A binder to the DUF664 domain-containing protein from Chloroflexota has to cover a chemically mixed site, where tryptophan rings lie among histidines and acidic side chains. Burying the rings is generally favorable, but polar groups that lose their water need new partners. All structures and outcomes here come from computation, and none has been tested experimentally.

Target sequence: MHKLDIVTLVSYTFWADMRVLNACEKVSPEDFVRAASPDPGWHSLRGTLVHALDTAYGWRTALQELEDTGVINESNFADATSLKRRWEDERNAWMEYVTKLTDDDLNAIWWSQGESKRTRWQTIMHVVNDLTHHRSEAAAILTGYGQSPGELDFDQYIVDVMPRQEQ

Starting minibinder, 77 residues: SLIQKFIELGKTIVKKYLNFDDKYDAFLKFVDEGDKDDDFIKLLKTFDRDSFVPRIFKVYAKVKKEEKENGGDEDDN

Modelled complex:
């Protein structure tokens, strides 16, 4: 696993998340916190995104061997703007972390118990994949509220972000 | 503190169970048997598997570090 590929995937993931959070700011405060129907398991649009954020935060602090301040809870965020600010902080912390890794760091086992072992890149890919699942849940809720975030695929990230680097 | 209570619960779970499904099942059983009005139980009810697993990784690392510093005998795993 190469560092630049992991940095690209993490950058993409948070780019897609920000598009979802931007759409959340256009939803009424009531729709942001009300019970979703169908409920994807996290109660509301806010609950879905706070769960995803907490999971990403928990894995980053585990990889960095940092003490966390506890589970990030839905009650910490009165509105979408406050949640977006915290999400931006988490994006910045993730980007700082992965940018400092080497290929050797990524391919090293960082955690093991018995026969169960994880490399850093496997755990980072779990976070990328987990955020994709929860982002999709949030996007479905947003579409039901008339505020679809639009395209979220990696190919759209290539089109919008990456080709300006090629000349 | 509630964070310290989670760490102590987590230490019990990681010492007893090897795989993550058994660890999470033990956690769910503890929550289910707890007093619904207790602040610690209310906090734990906000966890799902994705919230639980990274925190248990941290707790296991703490347990392994403490065992090594205490002149560690052979690990039970």
């Amino acid at each position: 696993m190469h560092k630049l590929d992991i940095v690209t995937l993490v950058s993409y993931t948070f780019w897609a998340d920000m598009r979802v959070l931007n759409a959340c700011e256009k939803v009424s405060p009531e729709d942001f916190v009300r019970a979703a129907s169908p409920d994807p398991g996290w109660h509301s649009l806010r609950g879905t995104l706070v769960h995803a954020l907490d999971t990403a935060y928990g894995w980053r602090t585990a990889l960095q061997e940092l003490e966390d301040t506890g589970v990030i809870n839905e009650s910490n965020f009165a509105d979408a703007t406050s949640l977006k600010r915290r999400w931006e902080d988490e994006r910045n912390a993730w980007m700082e972390y992965v940018t400092k890794l080497t290929d050797d760091d990524l391919n090293a086992i960082w955690w093991s118990q018995g026969e169960s072992k994880r490399t850093r890149w496997q755990t980072i890919m779990h976070v990328v994949n987990d955020l994709t699942h929860h982002r999709s849940e949030a996007a479905a809720i947003l579409t039901g509220y008339g505020q679809s975030p639009g395209e979220l695929d990696f190919d759209q990230y290539i089109v919008d972000v990456m080709p300006r680097q090629e000349q | 503190s509630l964070i310290q209570k989670f760490i102590e619960l987590g230490k019990t779970i990681v010492k007893k169970y090897l795989n993550f499904d058994d660890k999470y099942d033990a956690f769910l059983k503890f929550v289910d048997e707890g007093d619904k009005d207790d602040d610690f139980i209310k906090l734990l009810k906000t966890f799902d598997r994705d919230s639980f697993v990274p925190r248990i990784f941290k707790v296991y690392a703490k347990v392994k570090k403490e065992e090594k510093e205490n002149g560690g005998d052979e690990d039970d795993n």

The starting design has no reliably predicted position on the target. Each mutant is made from the best design so far and compared with it, and its substitutions carry forward only if it ranks higher.

Glutamate in place of Tyr17 with leucine in place of Asp48, both in binder loops, lowers predicted affinity. Neither this mutant nor the start can be placed with confidence, so contacts cannot explain the loss.

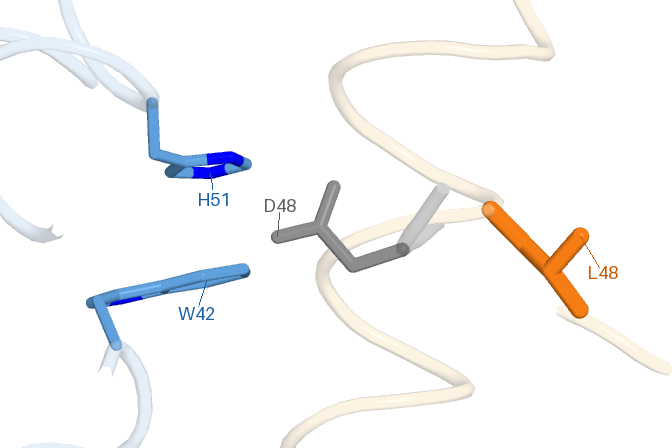
Leucine (orange) in place of binder Asp48 (gray), with target Trp42 and His51 (blue). Here and below, any dashes link polar atoms that lie close in one sampled model; the description keeps to bonds found in a majority of the models.

Asparagine in place of Ala61, in binder helix 4, gives a predicted gain and is kept. The binder now takes a defined position, with Asn61 just grazing target Trp110 and Trp111. An amide offers hydrogen bonds that a methyl group cannot, though such light contact leaves the cause uncertain.

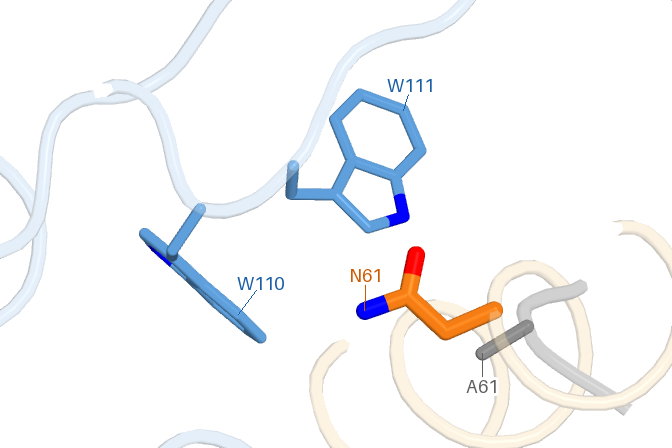
Asparagine in place of Ala61, with target Trp110 and Trp111.

With glutamate in place of loop residue Leu18, predicted affinity is much higher, and this becomes the best design so far. Leu18 makes a backbone hydrogen bond to target Gln113, whereas Glu18 rests against that residue. Binder Ser51 also loses a hydrogen bond to target Asp54. These changes do not account for so large a gain.

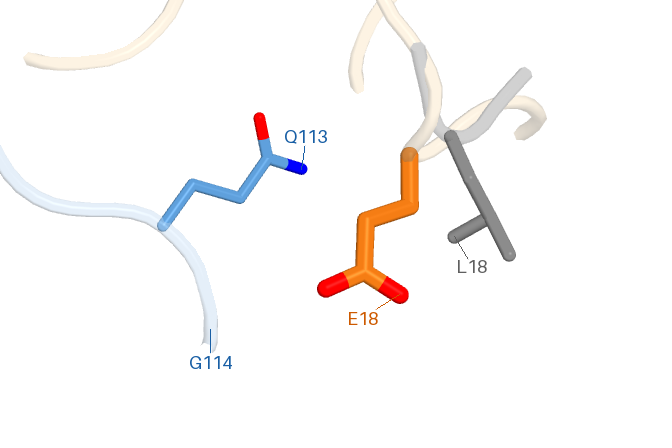
Glutamate in place of Leu18, with target Gln113 and Gly114.

Serine in place of Glu18 and valine in place of Asn61 together reduce predicted binding. The shorter serine scarcely reaches target Gln113. In the best design so far, Asn61 hydrogen-bonds to the backbone of target Trp110; valine's side chain cannot, and lies against target Glu65 instead. Either substitution could be responsible.

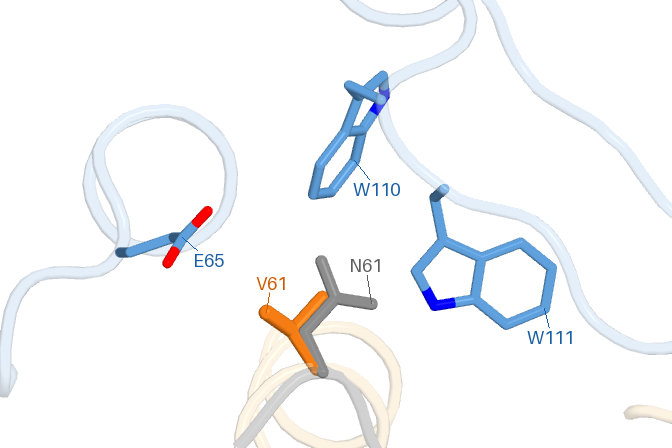
Valine in place of Asn61, with target Glu65, Trp110 and Trp111.

Histidine in place of Asp50 with arginine in place of Lys62, both in helix 4, leaves predicted binding essentially unchanged, and neither is kept. Histidine removes a negative charge near target Asp130, adds a hydrogen bond to the existing contact with target His51, and reaches target Trp42. Arginine preserves lysine's salt bridge to target Glu67. The apparently better chemistry brings no net benefit.

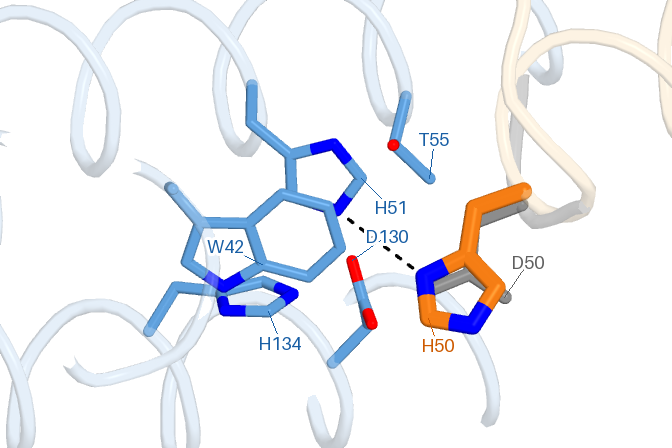
Histidine in place of Asp50, with target Trp42, His51 and Asp130.

Arginine in place of Asn61 causes a large predicted loss. It retains the hydrogen bond to the target's Trp110 backbone, contacts target Trp110 and Trp111, and forms a salt bridge with target Glu65. However, it also brings positive charge near target Arg120. Repulsion or bulk may outweigh the added contacts.

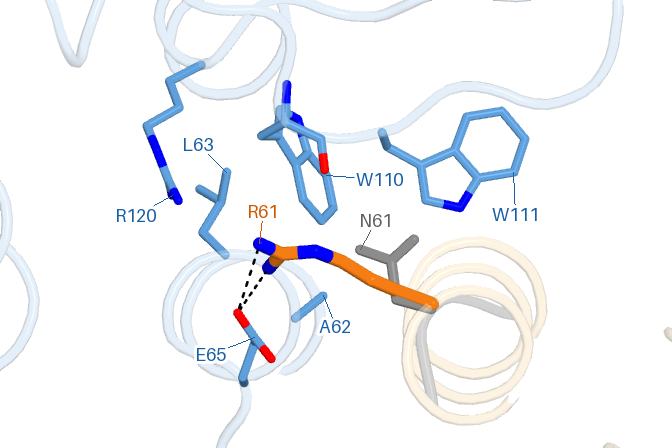
Arginine in place of Asn61, with target Glu65, Trp110, Trp111 and Arg120.

With tyrosine in place of Glu18 and valine in place of Asn61, predicted affinity is much lower. The old residues engage target Gln113 and Trp110, respectively, while the mutant has no dependable placement. The same valine costs less alongside Ser18, suggesting that a large ring suits this loop poorly.

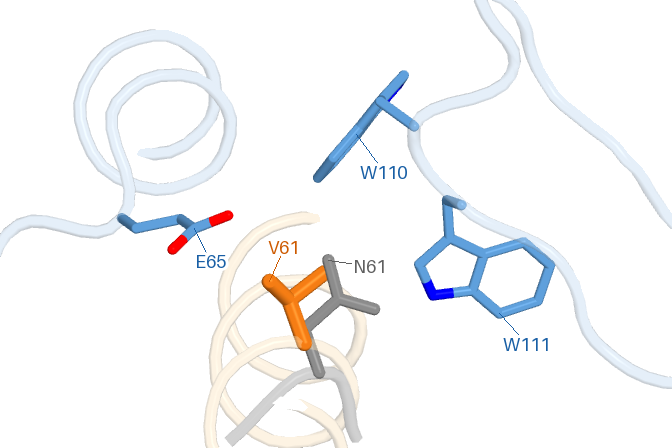
Valine in place of Asn61, with target Glu65, Trp110 and Trp111.

Threonine in place of Tyr60, in helix 4, leaves predicted affinity about the same and is not carried forward. Both residues lie against target Trp111 and Gln113, so the ring appears dispensable. New hydrogen bonds from binder Val14 and Lys64, to target Gln113 and Ser112 respectively, yield no overall advantage.

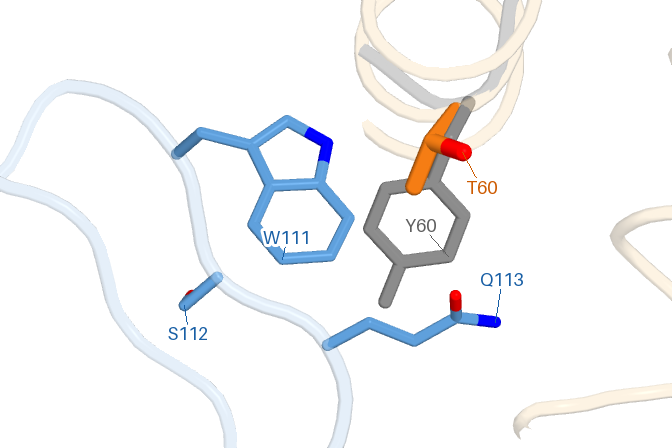
Threonine in place of Tyr60, with target Trp111, Ser112 and Gln113.

Phenylalanine in place of Asn61 sharply reduces predicted binding. The ring contacts target Glu65 and Trp110 but gives up the backbone hydrogen bond. Elsewhere, binder Ile3 and Glu18 lose contacts and Asp50 changes partners. Together with the arginine result, this suggests that position 61 tolerates bulk poorly.

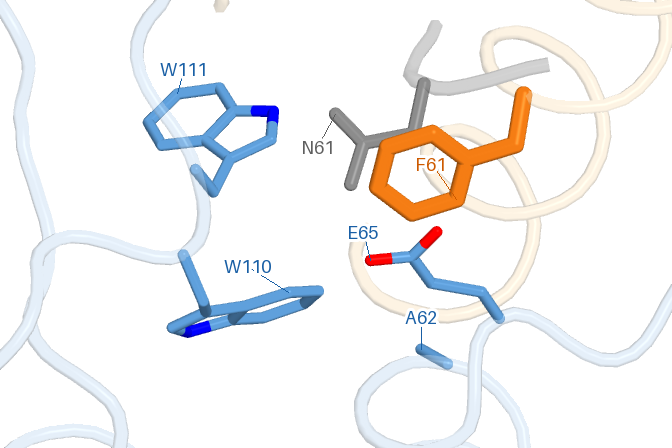
Phenylalanine in place of Asn61, with target Glu65, Trp110 and Trp111.

Aspartate in place of Arg55 and serine in place of Lys58, both in helix 4, produce a large predicted loss. Arg55 forms salt bridges with target Asp54 and Asp68. Lys58 also pairs with Asp68 and hydrogen-bonds to target Thr61 and the Leu66 backbone. The mutant cannot be placed reliably, plausibly because it removes two positive charges and sets a negative one against an acidic surface.

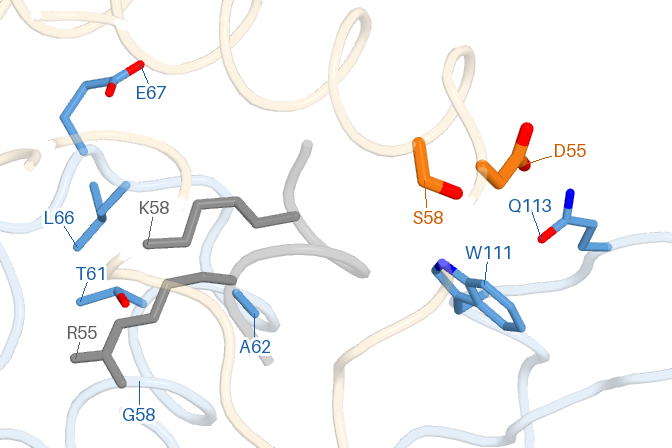
Aspartate in place of Arg55 and serine in place of Lys58, overlaid on the earlier design's pose, with target Thr61, Leu66 and Glu67.

Histidine in place of Thr46, in helix 3, lowers predicted affinity. Threonine brushes target Val71 and Asn73, and histidine only Asn73. The cost may be indirect: although new hydrogen bonds appear elsewhere, binder Arg55 and Lys58 both lose their salt bridges to target Asp68.

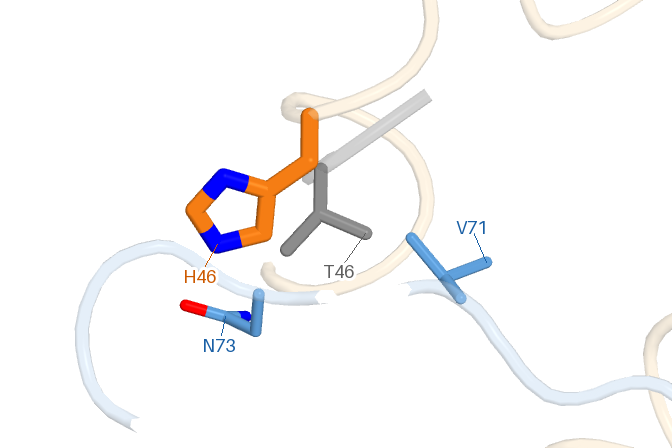
Histidine in place of Thr46, with target Val71 and Asn73.

With glutamate in place of loop residue Phe47 and isoleucine in place of Phe57 in helix 4, predicted binding is greatly reduced. Phe47 covers target Val71, while Phe57 lies against target Trp59, Trp110 and Trp111. No clear binding position remains. A carboxylate is probably a poor partner for valine, but the two substitutions are not separated here.

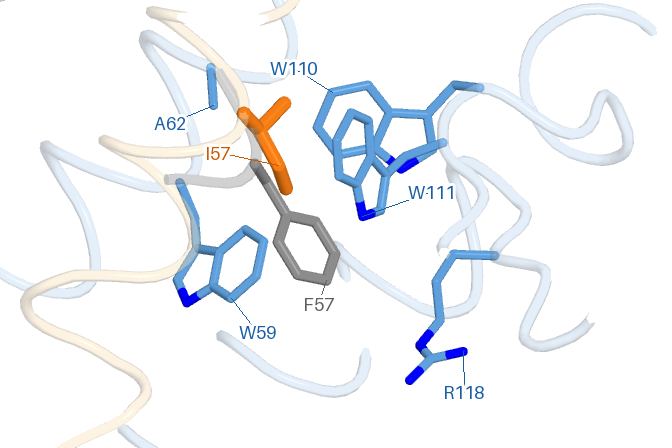
Isoleucine in place of Phe57, with target Trp59, Trp110 and Trp111.

Isoleucine in place of Lys65, in helix 4, gives a predicted loss. The lysine makes only marginal contact with target Glu65, and isoleucine makes no persistent target contact. A loose electrostatic attraction may be what is lost.

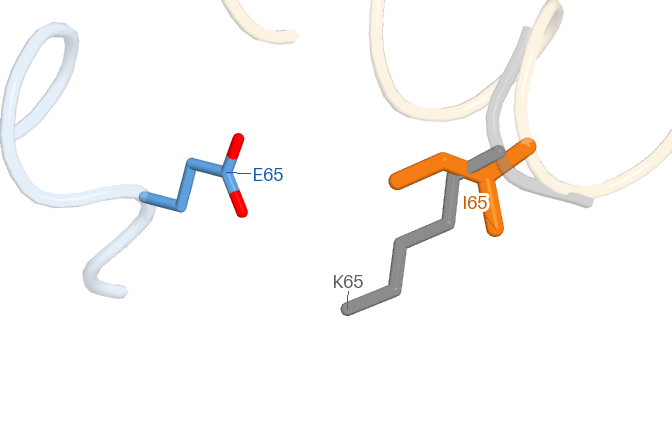
Isoleucine in place of binder Lys65, with target Glu65.

Glutamate in place of Tyr17, this time alone, makes predicted affinity much lower. Tyrosine only grazes target Gln113, glutamate has no lasting target contact, and neighboring binder Glu18 loses its hold on Gln113. Tyr17 may therefore help to shape the loop.

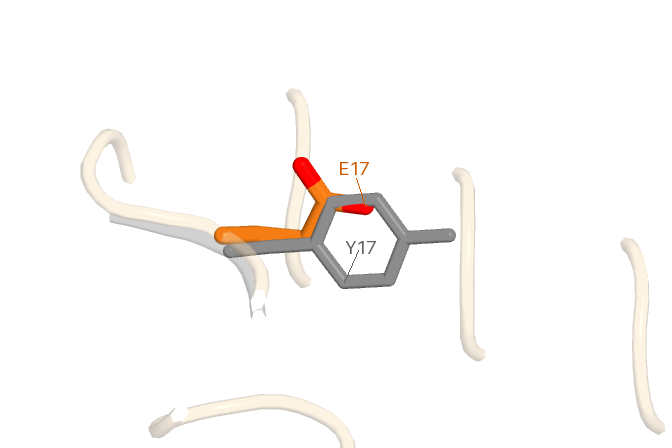
Glutamate in place of Tyr17, with no target residue near enough to draw.

Leucine in place of Pro54, in helix 4, strongly reduces predicted binding. Proline sits against target Gly58 and Trp59, and leucine additionally reaches target Thr55. The binder shifts, however, gaining some contacts while its Ile3, Glu18 and Asp50 leave target Thr69, Gln113 and His51, respectively. The rearrangement may cost more than the new packing returns.

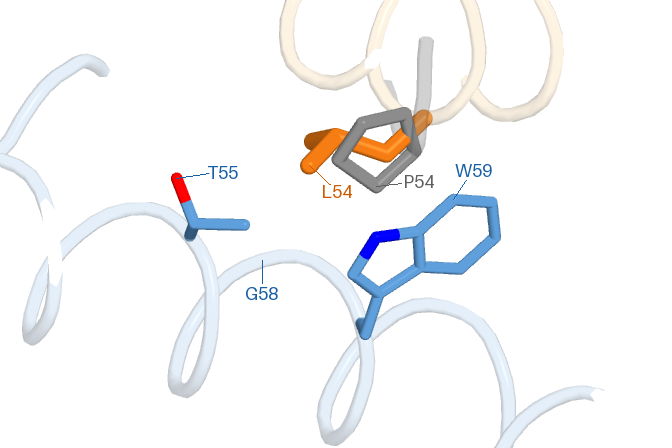
Leucine in place of Pro54, with target Thr55, Gly58 and Trp59.

With glutamate in place of Lys65, predicted affinity is lower. The light contact with target Glu65 disappears, although binder Glu18 gains a backbone hydrogen bond to target Gln113. Losses with both a neutral and an acidic replacement are consistent with a useful positive charge here.

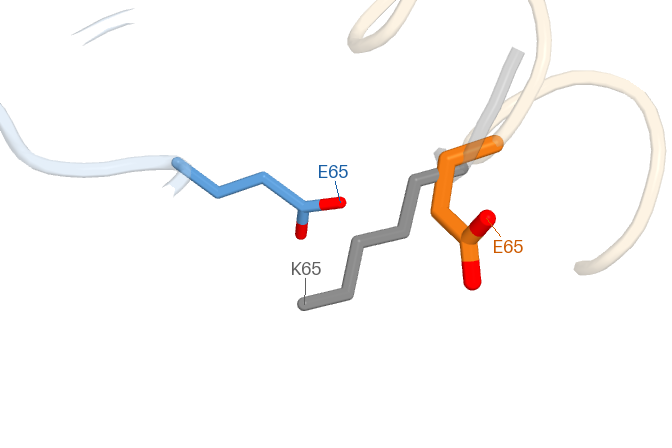
Glutamate in place of binder Lys65, with target Glu65.

Phenylalanine in place of Pro54 with isoleucine in place of Phe57 improves predicted binding, and both are kept. Phe54 extends proline's contacts with target Gly58 and Trp59 to Thr55; glycine, lacking a side chain, may leave room for a flat ring. Ile57 still touches target Trp59, Trp110 and Trp111, but loses a backbone hydrogen bond to Trp111. Binder Ile3 and Leu43 gain contacts with target Asp68 and Val71, respectively, binder Asp50 moves from target His51 to Trp59, and binder Glu18 and Lys23 release target Gln113. Leucine at position 54 reaches the same residues as phenylalanine yet fares badly, so the gain may depend on ring shape, the smaller residue at 57, or both.

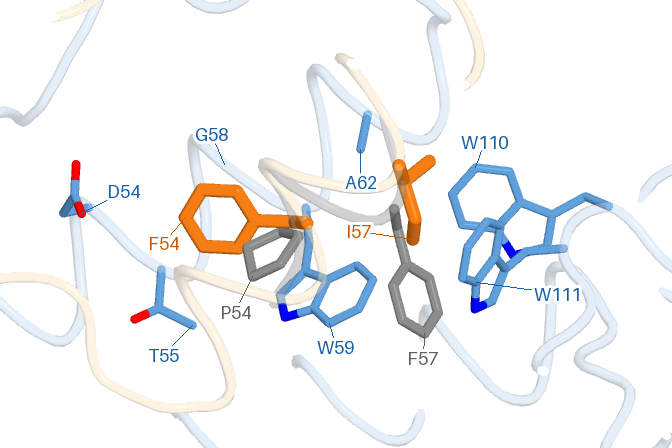
Phenylalanine in place of Pro54 and isoleucine in place of Phe57, with target Thr55, Gly58, Trp59, Trp110 and Trp111.

Methionine in place of Phe54 with glutamate in place of Arg55 brings a large predicted loss. Methionine keeps the ring's partners, but glutamate forfeits the salt bridges to target Asp54 and Asp68 and puts a like charge beside Asp68. Binder Leu43 and Phe47 also leave target Val71. Charge reversal is a likely cause, though methionine may contribute.

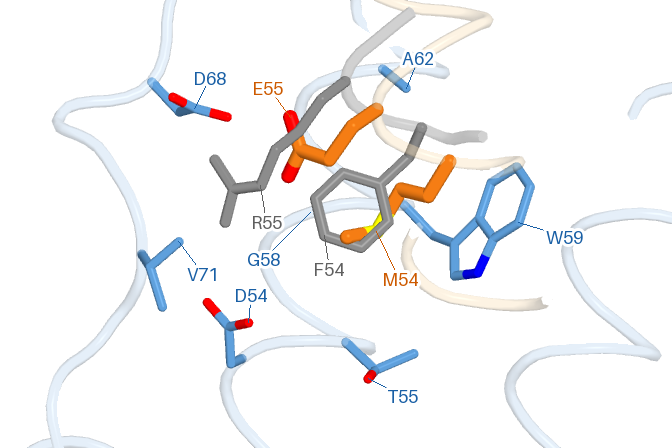
Methionine in place of Phe54 and glutamate in place of Arg55, with target Asp54, Trp59, Asp68 and Val71.

The best design overall carries Glu18, Phe54, Ile57 and Asn61. Its predicted affinity is much higher than that of the start, and its interface is modelled with confidence.

Final sequence: SLIQKFIELGKTIVKKYENFDDKYDAFLKFVDEGDKDDDFIKLLKTFDRDSFVFRIIKVYNKVKKEEKENGGDEDDN

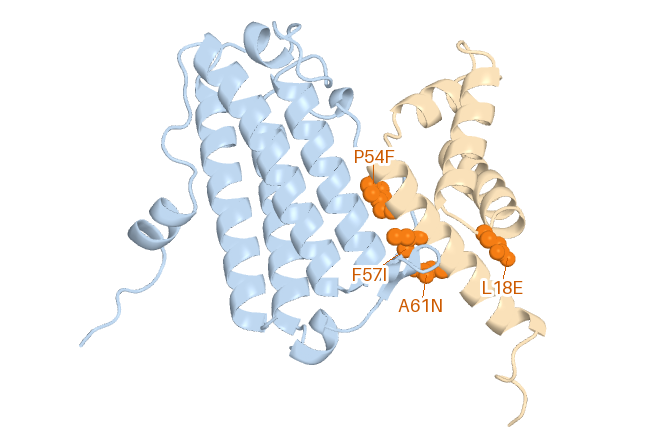
The final complex, with the target pale blue, the binder pale orange and side chains that differ from the start as orange spheres.

The predictions favor a binder whose helix 4 combines nonpolar packing with positive charge. Phe54 and Ile57, favored as a pair, cover the target surface around Gly58, Trp59, Trp110 and Trp111, supported by binder Val53 and Tyr60. Binder Arg55 pairs with target Asp54 and Asp68, binder Lys58 hydrogen-bonds to target Thr61, and binder Lys62 pairs with target Glu67. Lysine is also preferred at binder position 65, and the small polar asparagine at 61.

Around this center, the binder's nonpolar Leu43 and Phe47 cover target Val71, its Asp48 hydrogen-bonds to target His51, and its Asp50 to target Trp59 and His126. Tyr17 and Glu18 are favored in the binder loop despite little direct contact. The predictions argue against acidic residues at binder positions 17 and 65, bulky residues at 61, histidine at 46 and leucine alone at 54. They also disfavor acidic residues at 47 and 55, though these are tested only alongside other substitutions.